# Side-chain swaps in a nanobody against a CHRD domain-containing protein

The target was a CHRD domain-containing protein from Pseudomonadota.

Target sequence: MQSRAVSHLMTRLVLVGGALFFSITAHAGEADVVAATATKTGENTYRFDVTVAHDDTGWDHYANVWQVIGPDGAIIGERILAHPHVNEQPFTRSLSGVSIPTDITGVTLRAGDLVHEFGGAELYLELPSEVGQTVTVSD

Starting nanobody, numbered sequentially along the chain: QVQLQESGGGLVQAGGSLRLSCAASGNIYDLNSLGWYRQAPGKEREFVAAINRFGNTEYADSVKGRFTISRDNAKNTVYLQMNSLKPEDTAVYYCASGFNKYWGQGTQVTVSS

Here is the predicted structure of the unmutated complex.
Amino acid sequence: MQSRAVSHLMTRLVLVGGALFFSITAHAGEADVVAATATKTGENTYRFDVTVAHDDTGWDHYANVWQVIGPDGAIIGERILAHPHVNEQPFTRSLSGVSIPTDITGVTLRAGDLVHEFGGAELYLELPSEVGQTVTVSD
Amino acid sequence: QVQLQESGGGLVQAGGSLRLSCAASGNIYDLNSLGWYRQAPGKEREFVAAINRFGNTEYADSVKGRFTISRDNAKNTVYLQMNSLKPEDTAVYYCASGFNKYWGQGTQVTVSS
């Protein structure tokens, strides 16, 4: 028993209350980009490794694409995410040979899902400047 | 609306070849990605191959080196050339577009031993 235990009981209830809010937010949401790596592979070509998190539930709702977006909003690169990853979350998929003009110095990575499209977290990445260099960003 | 019509399925002996076609129509943005999937009875749907608007291709490991995906943008048609077919390739093959938002009705491929 504790008057302190009553306080810890309220602490436990706060945890339960916090857990209840987390349960509400456990709805299948937007696909989030949680990490990205760019490797410069040529004078104006890059490889991207992009890590996506999404509460995939099956073929009706899963992360289906991620994109490399230029500063003007143009789609520069696009990786099809071919199937649900219900148990492999977060997951990383790569795209090689992405051509980016030399006057573009940074890009945005975004992910889409079958239901919400592109509403989730995005990451901005400054491109590596020398062939063989990598840049990694994460949330 | 997106319309997807598969053709070219059939019965073939192991080691043989088939070429599947998928005629697609609809909004250009919904045809940005085109792909092939397959499903055998009692099994989960399986990715086979996909091609994006930039010509980048992806293949399932089980078909690499045997299958080739290509597209004809003037005809809005995607093809799957299937060589060295095996009995385990037997399935209904589905065309998909719009990053798997839209699906065709499927075409049966049966590979006999």

All structures and binding effects described here were predicted by computer, and none was measured in a laboratory.

## Candidate 1: I51E

Relative to the starting design, which served as the baseline, I51E was predicted to bind about the same. The binder's I51, in CDR2, only grazed the target's I80, and glutamate did likewise. Elsewhere, the binder's A50 lost contact with target I80, and its K101 with target L114. Position 51 seemed too peripheral for the new charge to matter much, and the swap was not kept.

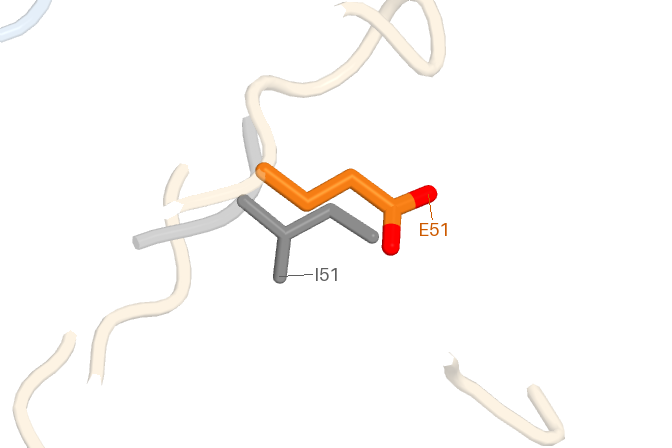
I51E in the colours used for the close-ups (old side chain gray, new one orange, target blue), with no target residue near enough to be drawn. In every panel, a dashed line is a polar contact in that particular model; some don't hold up in repeat predictions, and the text doesn't count them.

## Candidate 2: F54L

F54L appeared to impair predicted binding severely. The binder's F54, in CDR2, had lain against the target's I75, I76, G77 and E78. With leucine, the complex could not be modelled reliably. Leucine is also hydrophobic, so this stretch may need the broad, flat face of a ring, which can settle close to the backbone at a glycine. F54 stayed.

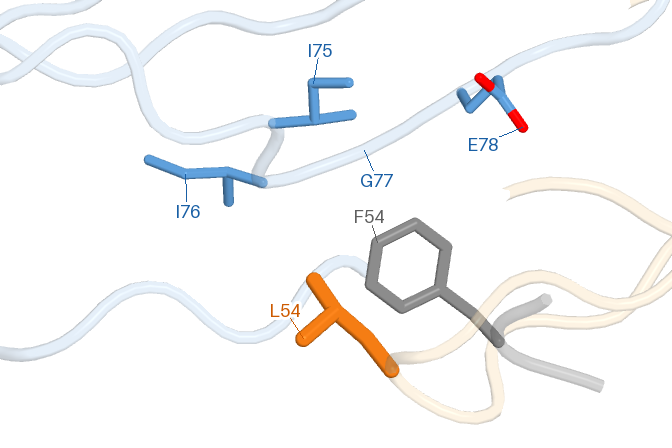
F54L beside target residues I75, I76, G77 and E78.

## Candidate 3: N52Y

For the N52Y variant, computed binding was weaker than the baseline's. The binder's N52, in CDR2, had hydrogen-bonded to the backbone of target E78. Tyrosine instead rested against target E78, R79 and I80 and bonded to the backbone of I80.

The binder's S33 and R53 gained contacts with target E78, but its Y37 lost a hydrogen bond to the backbone of target A82. Binder A50 and F54 also lost touch with target I80 and I75, respectively. The large ring probably made its contacts at its neighbours' expense, and the swap was dropped.

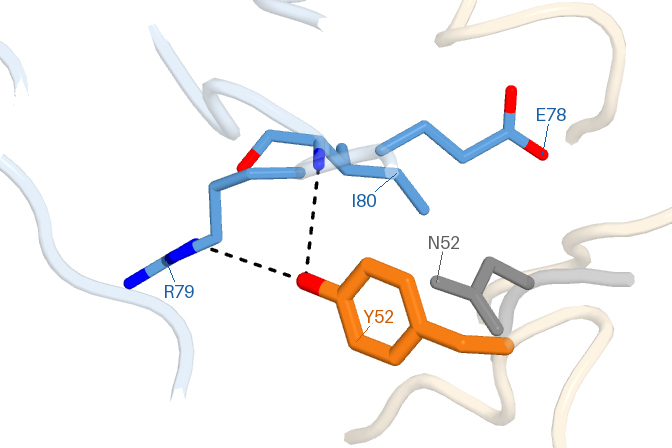
N52Y with target residues E78, R79 and I80.

## Candidate 4: A50T

When A50T was introduced, predicted binding improved. The binder's A50, in CDR2, already sat against target I80. Threonine kept that contact, and the binder's N52 now met I80 too. The slightly larger, branched side chain may have filled the space around this hydrophobic residue more snugly. This candidate became the baseline.

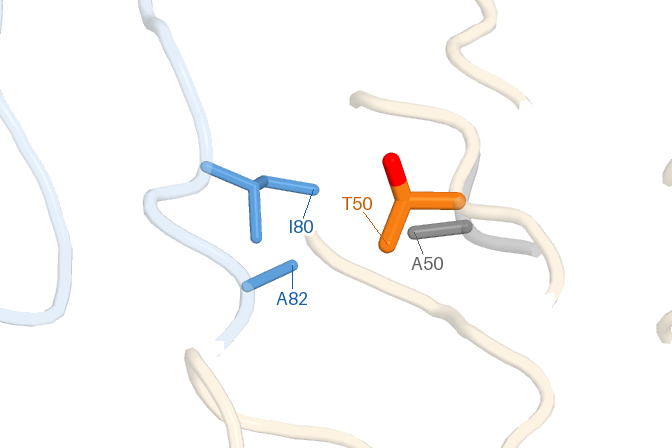
A50T near target residues I80 and A82.

## Candidate 5: N32Y and E58W

Given N32Y and E58W, the variant was expected to surpass the baseline in binding. In CDR1, the binder's N32 had made no consistent target contact, and tyrosine only brushed target E78. In CDR2, the binder's E58 had leaned on target R79 and formed a salt bridge with it. Tryptophan gave up that bridge but spread across target R79, I80 and L95, while the binder's F47 picked up target H83.

An indole ring can lie along an arginine and cover hydrophobic neighbours, which may be worth more than an exposed ion pair. The contacts pointed toward W58, but neither swap was tested alone. Both entered the baseline.

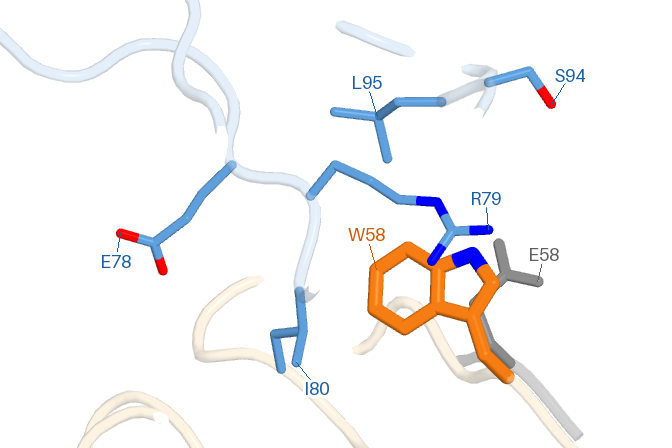
E58W among target residues E78, R79, I80, S94 and L95.

## Candidate 6: N100A

Compared with the baseline, N100A probably bound about as well, according to the prediction. The binder's N100, in CDR3, had hydrogen-bonded to target Y62 and the backbone of target A82. Alanine lost those bonds and only skimmed target Y62 and L114, while the binder's K101 gained contact with L114. Hydrogen bonds at an interface often just replace bonds to water, which could explain why these seemed dispensable. The baseline was unchanged.

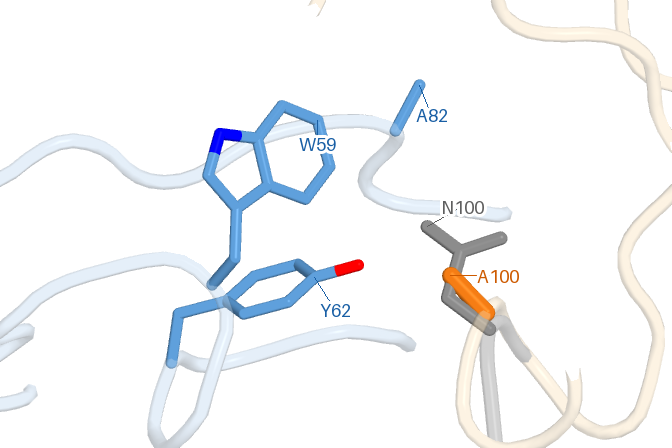
N100A with target residues W59, Y62 and A82.

## Candidate 7: F99Y

F99Y appeared to have no real effect on predicted binding. The binder's F99, in CDR3, nestled against target N64, V65, E78 and I80, and its backbone hydrogen-bonded to N64. Tyrosine preserved all of this and added a hydrogen bond to E78, which the binder's N52 also now pressed against. The shared ring probably did most of the work, and the swap was set aside.

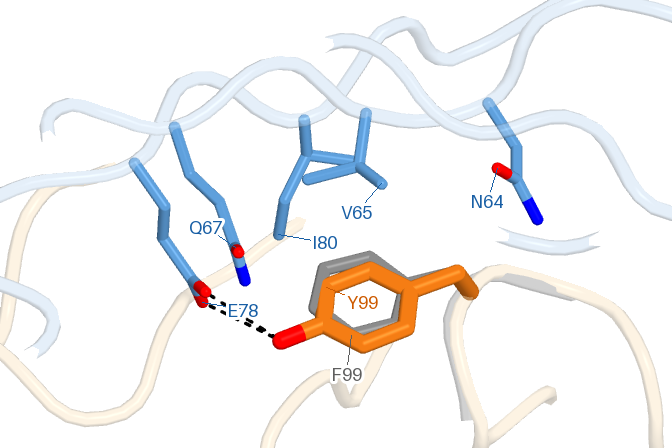
F99Y among target residues N64, V65, Q67, E78 and I80.

## Candidate 8: S33G

The S33G variant had stronger computed binding than the baseline. The binder's S33, in CDR1, had rested on target I80, which glycine hardly reached. The binder's N52 and R53 both gained close contact with target E78, although its F47 lost target H83. Removing the side chain may have let CDR2 settle closer, or allowed a more comfortable backbone shape. G33 joined the baseline.

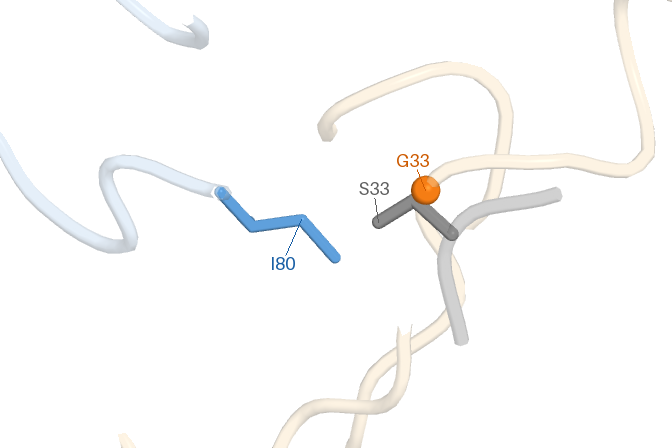
S33G next to target residue I80.

## Candidate 9: F99Y

When F99Y was introduced into the baseline carrying G33, predicted binding held steady. Tyrosine again kept phenylalanine's contacts with target N64, V65, E78 and I80 and added a hydrogen bond to E78. The cost of stripping water from the hydroxyl and carboxylate may have cancelled that bond's benefit. F99 remained in the baseline.

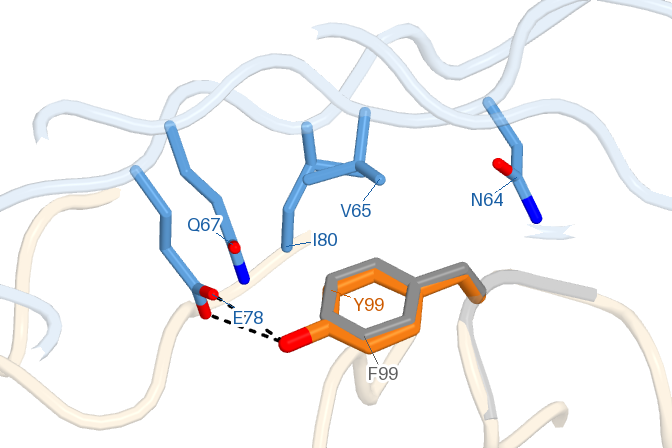
F99Y in the G33 background, with target residues N64, V65, Q67, E78 and I80.

## Candidate 10: N52I

With N52I, the variant was expected to fall far short of the baseline in binding. The binder's N52 had fitted against target E78 and I80 while hydrogen-bonding to the E78 backbone. Isoleucine yielded no dependable model of the complex. Its side chain cannot make that bond, and its branching may have crowded the site. The swap was discarded.

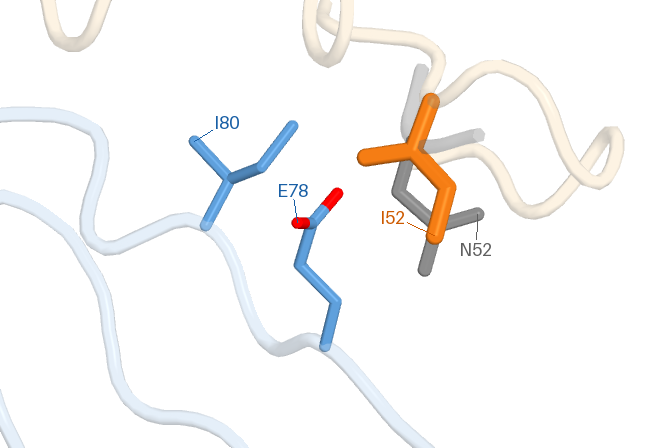
N52I laid onto the earlier design's pose, with target residues E78 and I80.

## Candidate 11: N52Q and W58E

Relative to the baseline, N52Q with W58E was predicted to bind far worse. Glutamine at binder position 52 touched target R79 and I80 but lost asparagine's hold on E78, including the backbone bond. Glutamate at binder position 58 restored the salt bridge to target R79 but gave up tryptophan's packing against R79 and L95. The binder's F54 also slipped off target E78.

Glutamine may have been too long to place its amide well, and losing the indole may have added to the cost, but the effects could not be separated. Neither swap was kept.

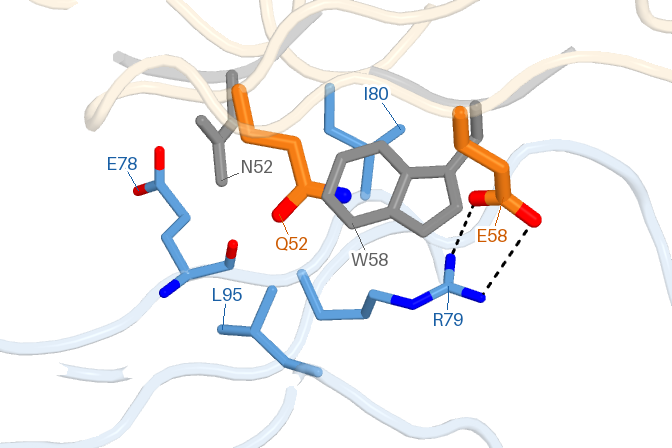
N52Q and W58E with target residues E78, R79, I80 and L95.

## Candidate 12: T50S

T50S appeared to weaken predicted binding sharply. The binder's T50 had sat against target I80, and with serine no trustworthy binding arrangement emerged. Serine keeps threonine's hydroxyl but lacks its methyl group. Since alanine had been workable in an earlier background, the site seemed to prefer a nonpolar surface facing I80, though one contact hardly explained so large a drop. T50 was retained.

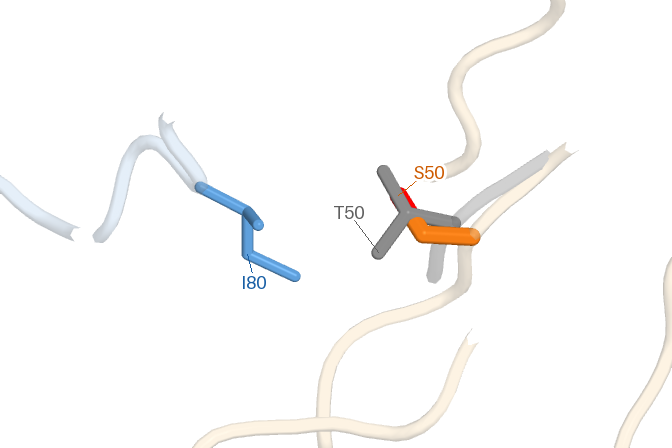
T50S laid onto the earlier design's pose, beside target residue I80.

## Candidate 13: L34M, F99Y and N100A

For the variant combining L34M, F99Y and N100A, computed binding was stronger than the baseline's. In CDR1, the binder's L34 had grazed target I80, whereas methionine made no lasting target contact. Binder Y99 kept the ring's contacts and added its hydrogen bond to target E78. Binder A100 gave up the bonds to target Y62 and A82. Elsewhere, the binder's F47 regained target H83, and its Y37 lost the bond to the backbone of target A82.

F99Y and N100A had each been neutral alone, and L34M was never isolated. Methionine might have adjusted the nanobody's core, or the swaps might have cooperated, but the contacts did not account for the gain. All three were carried forward.

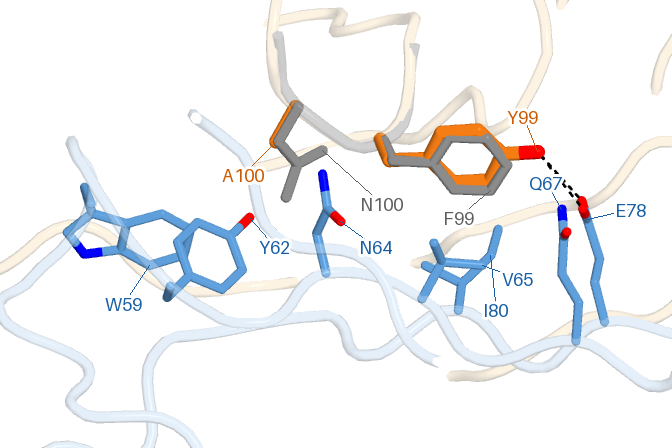
F99Y and N100A with target residues W59, Y62, N64, V65, Q67, E78 and I80.

## Candidate 14: Y99S

When Y99S was introduced, predicted binding declined steeply. The binder's Y99 had covered target N64, V65, E78 and I80, with hydrogen bonds to N64 and E78. The serine variant could not be placed on the target with confidence. Because phenylalanine had served as well as tyrosine, the missing ring was a likelier cause than the missing bond to E78. Y99 stayed.

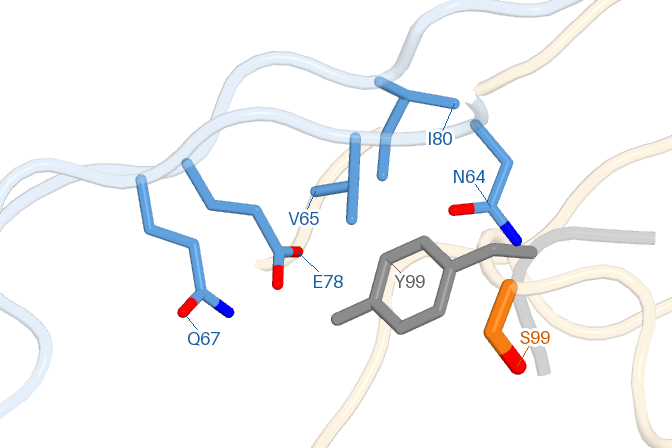
Y99S among target residues N64, V65, Q67, E78 and I80.

## Candidate 15: N52L

Given N52L, the variant was expected to bind much more weakly than the baseline. The binder's N52 had still bonded to the backbone of target E78 and nestled against E78 and I80, while leucine produced no reliable complex. Leucine resembles asparagine in shape but lacks its amide, suggesting that the polar group mattered as well as the fit. The swap was not adopted.

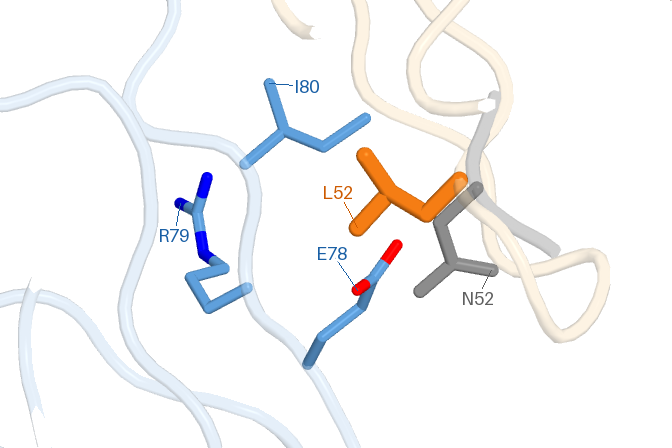
N52L laid onto the earlier design's pose, with target residues E78, R79 and I80.

## The resulting design

The best design overall was candidate 13, carrying N32Y, S33G, L34M, A50T, E58W, F99Y and N100A. It was predicted to bind far better than the starting nanobody, with a confidently modelled interface.

Final sequence: QVQLQESGGGLVQAGGSLRLSCAASGNIYDLYGMGWYRQAPGKEREFVATINRFGNTWYADSVKGRFTISRDNAKNTVYLQMNSLKPEDTAVYYCASGYAKYWGQGTQVTVSS

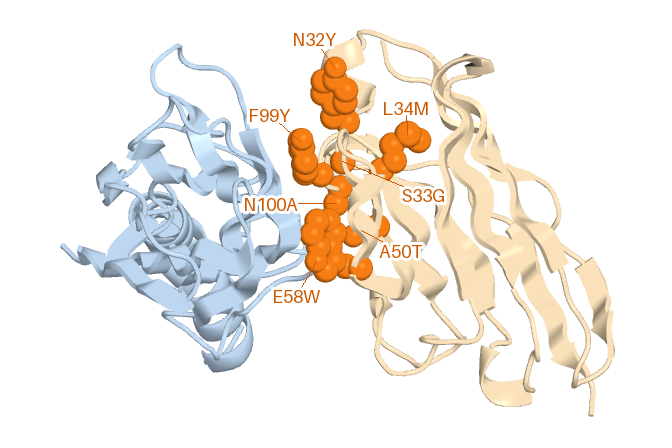
The whole final complex, with the target pale blue, the binder pale orange and the side chains that differ from the start as orange spheres.

## What this target wants from a binder

The predictions favored a binder that closely covered the target's strand from I76 to I80. They favored phenylalanine at binder position 54, over target I75 to E78, and phenylalanine or tyrosine at 99, against target N64, V65, E78 and I80. Tryptophan at 58 seemed to suit target R79, I80 and L95, although it was only assessed alongside other swaps.

Between these rings, the predictions favored small side chains on the binder: threonine at 50 against target I80, asparagine at 52 bonding to the backbone of target E78, and glycine at 33. Binder position 51 tolerated glutamate, and 100 tolerated alanine.

Other contacts were modelled but never tested by a swap. The binder's Y37 and R45 met target W59, its F47 met target A82 and H83, and its R53 and K101 formed salt bridges with target E78 and E117, respectively.

The predictions argued against removing the ring at binder position 54 or 99, putting serine at 50, or replacing N52 with a bulkier or hydrophobic residue.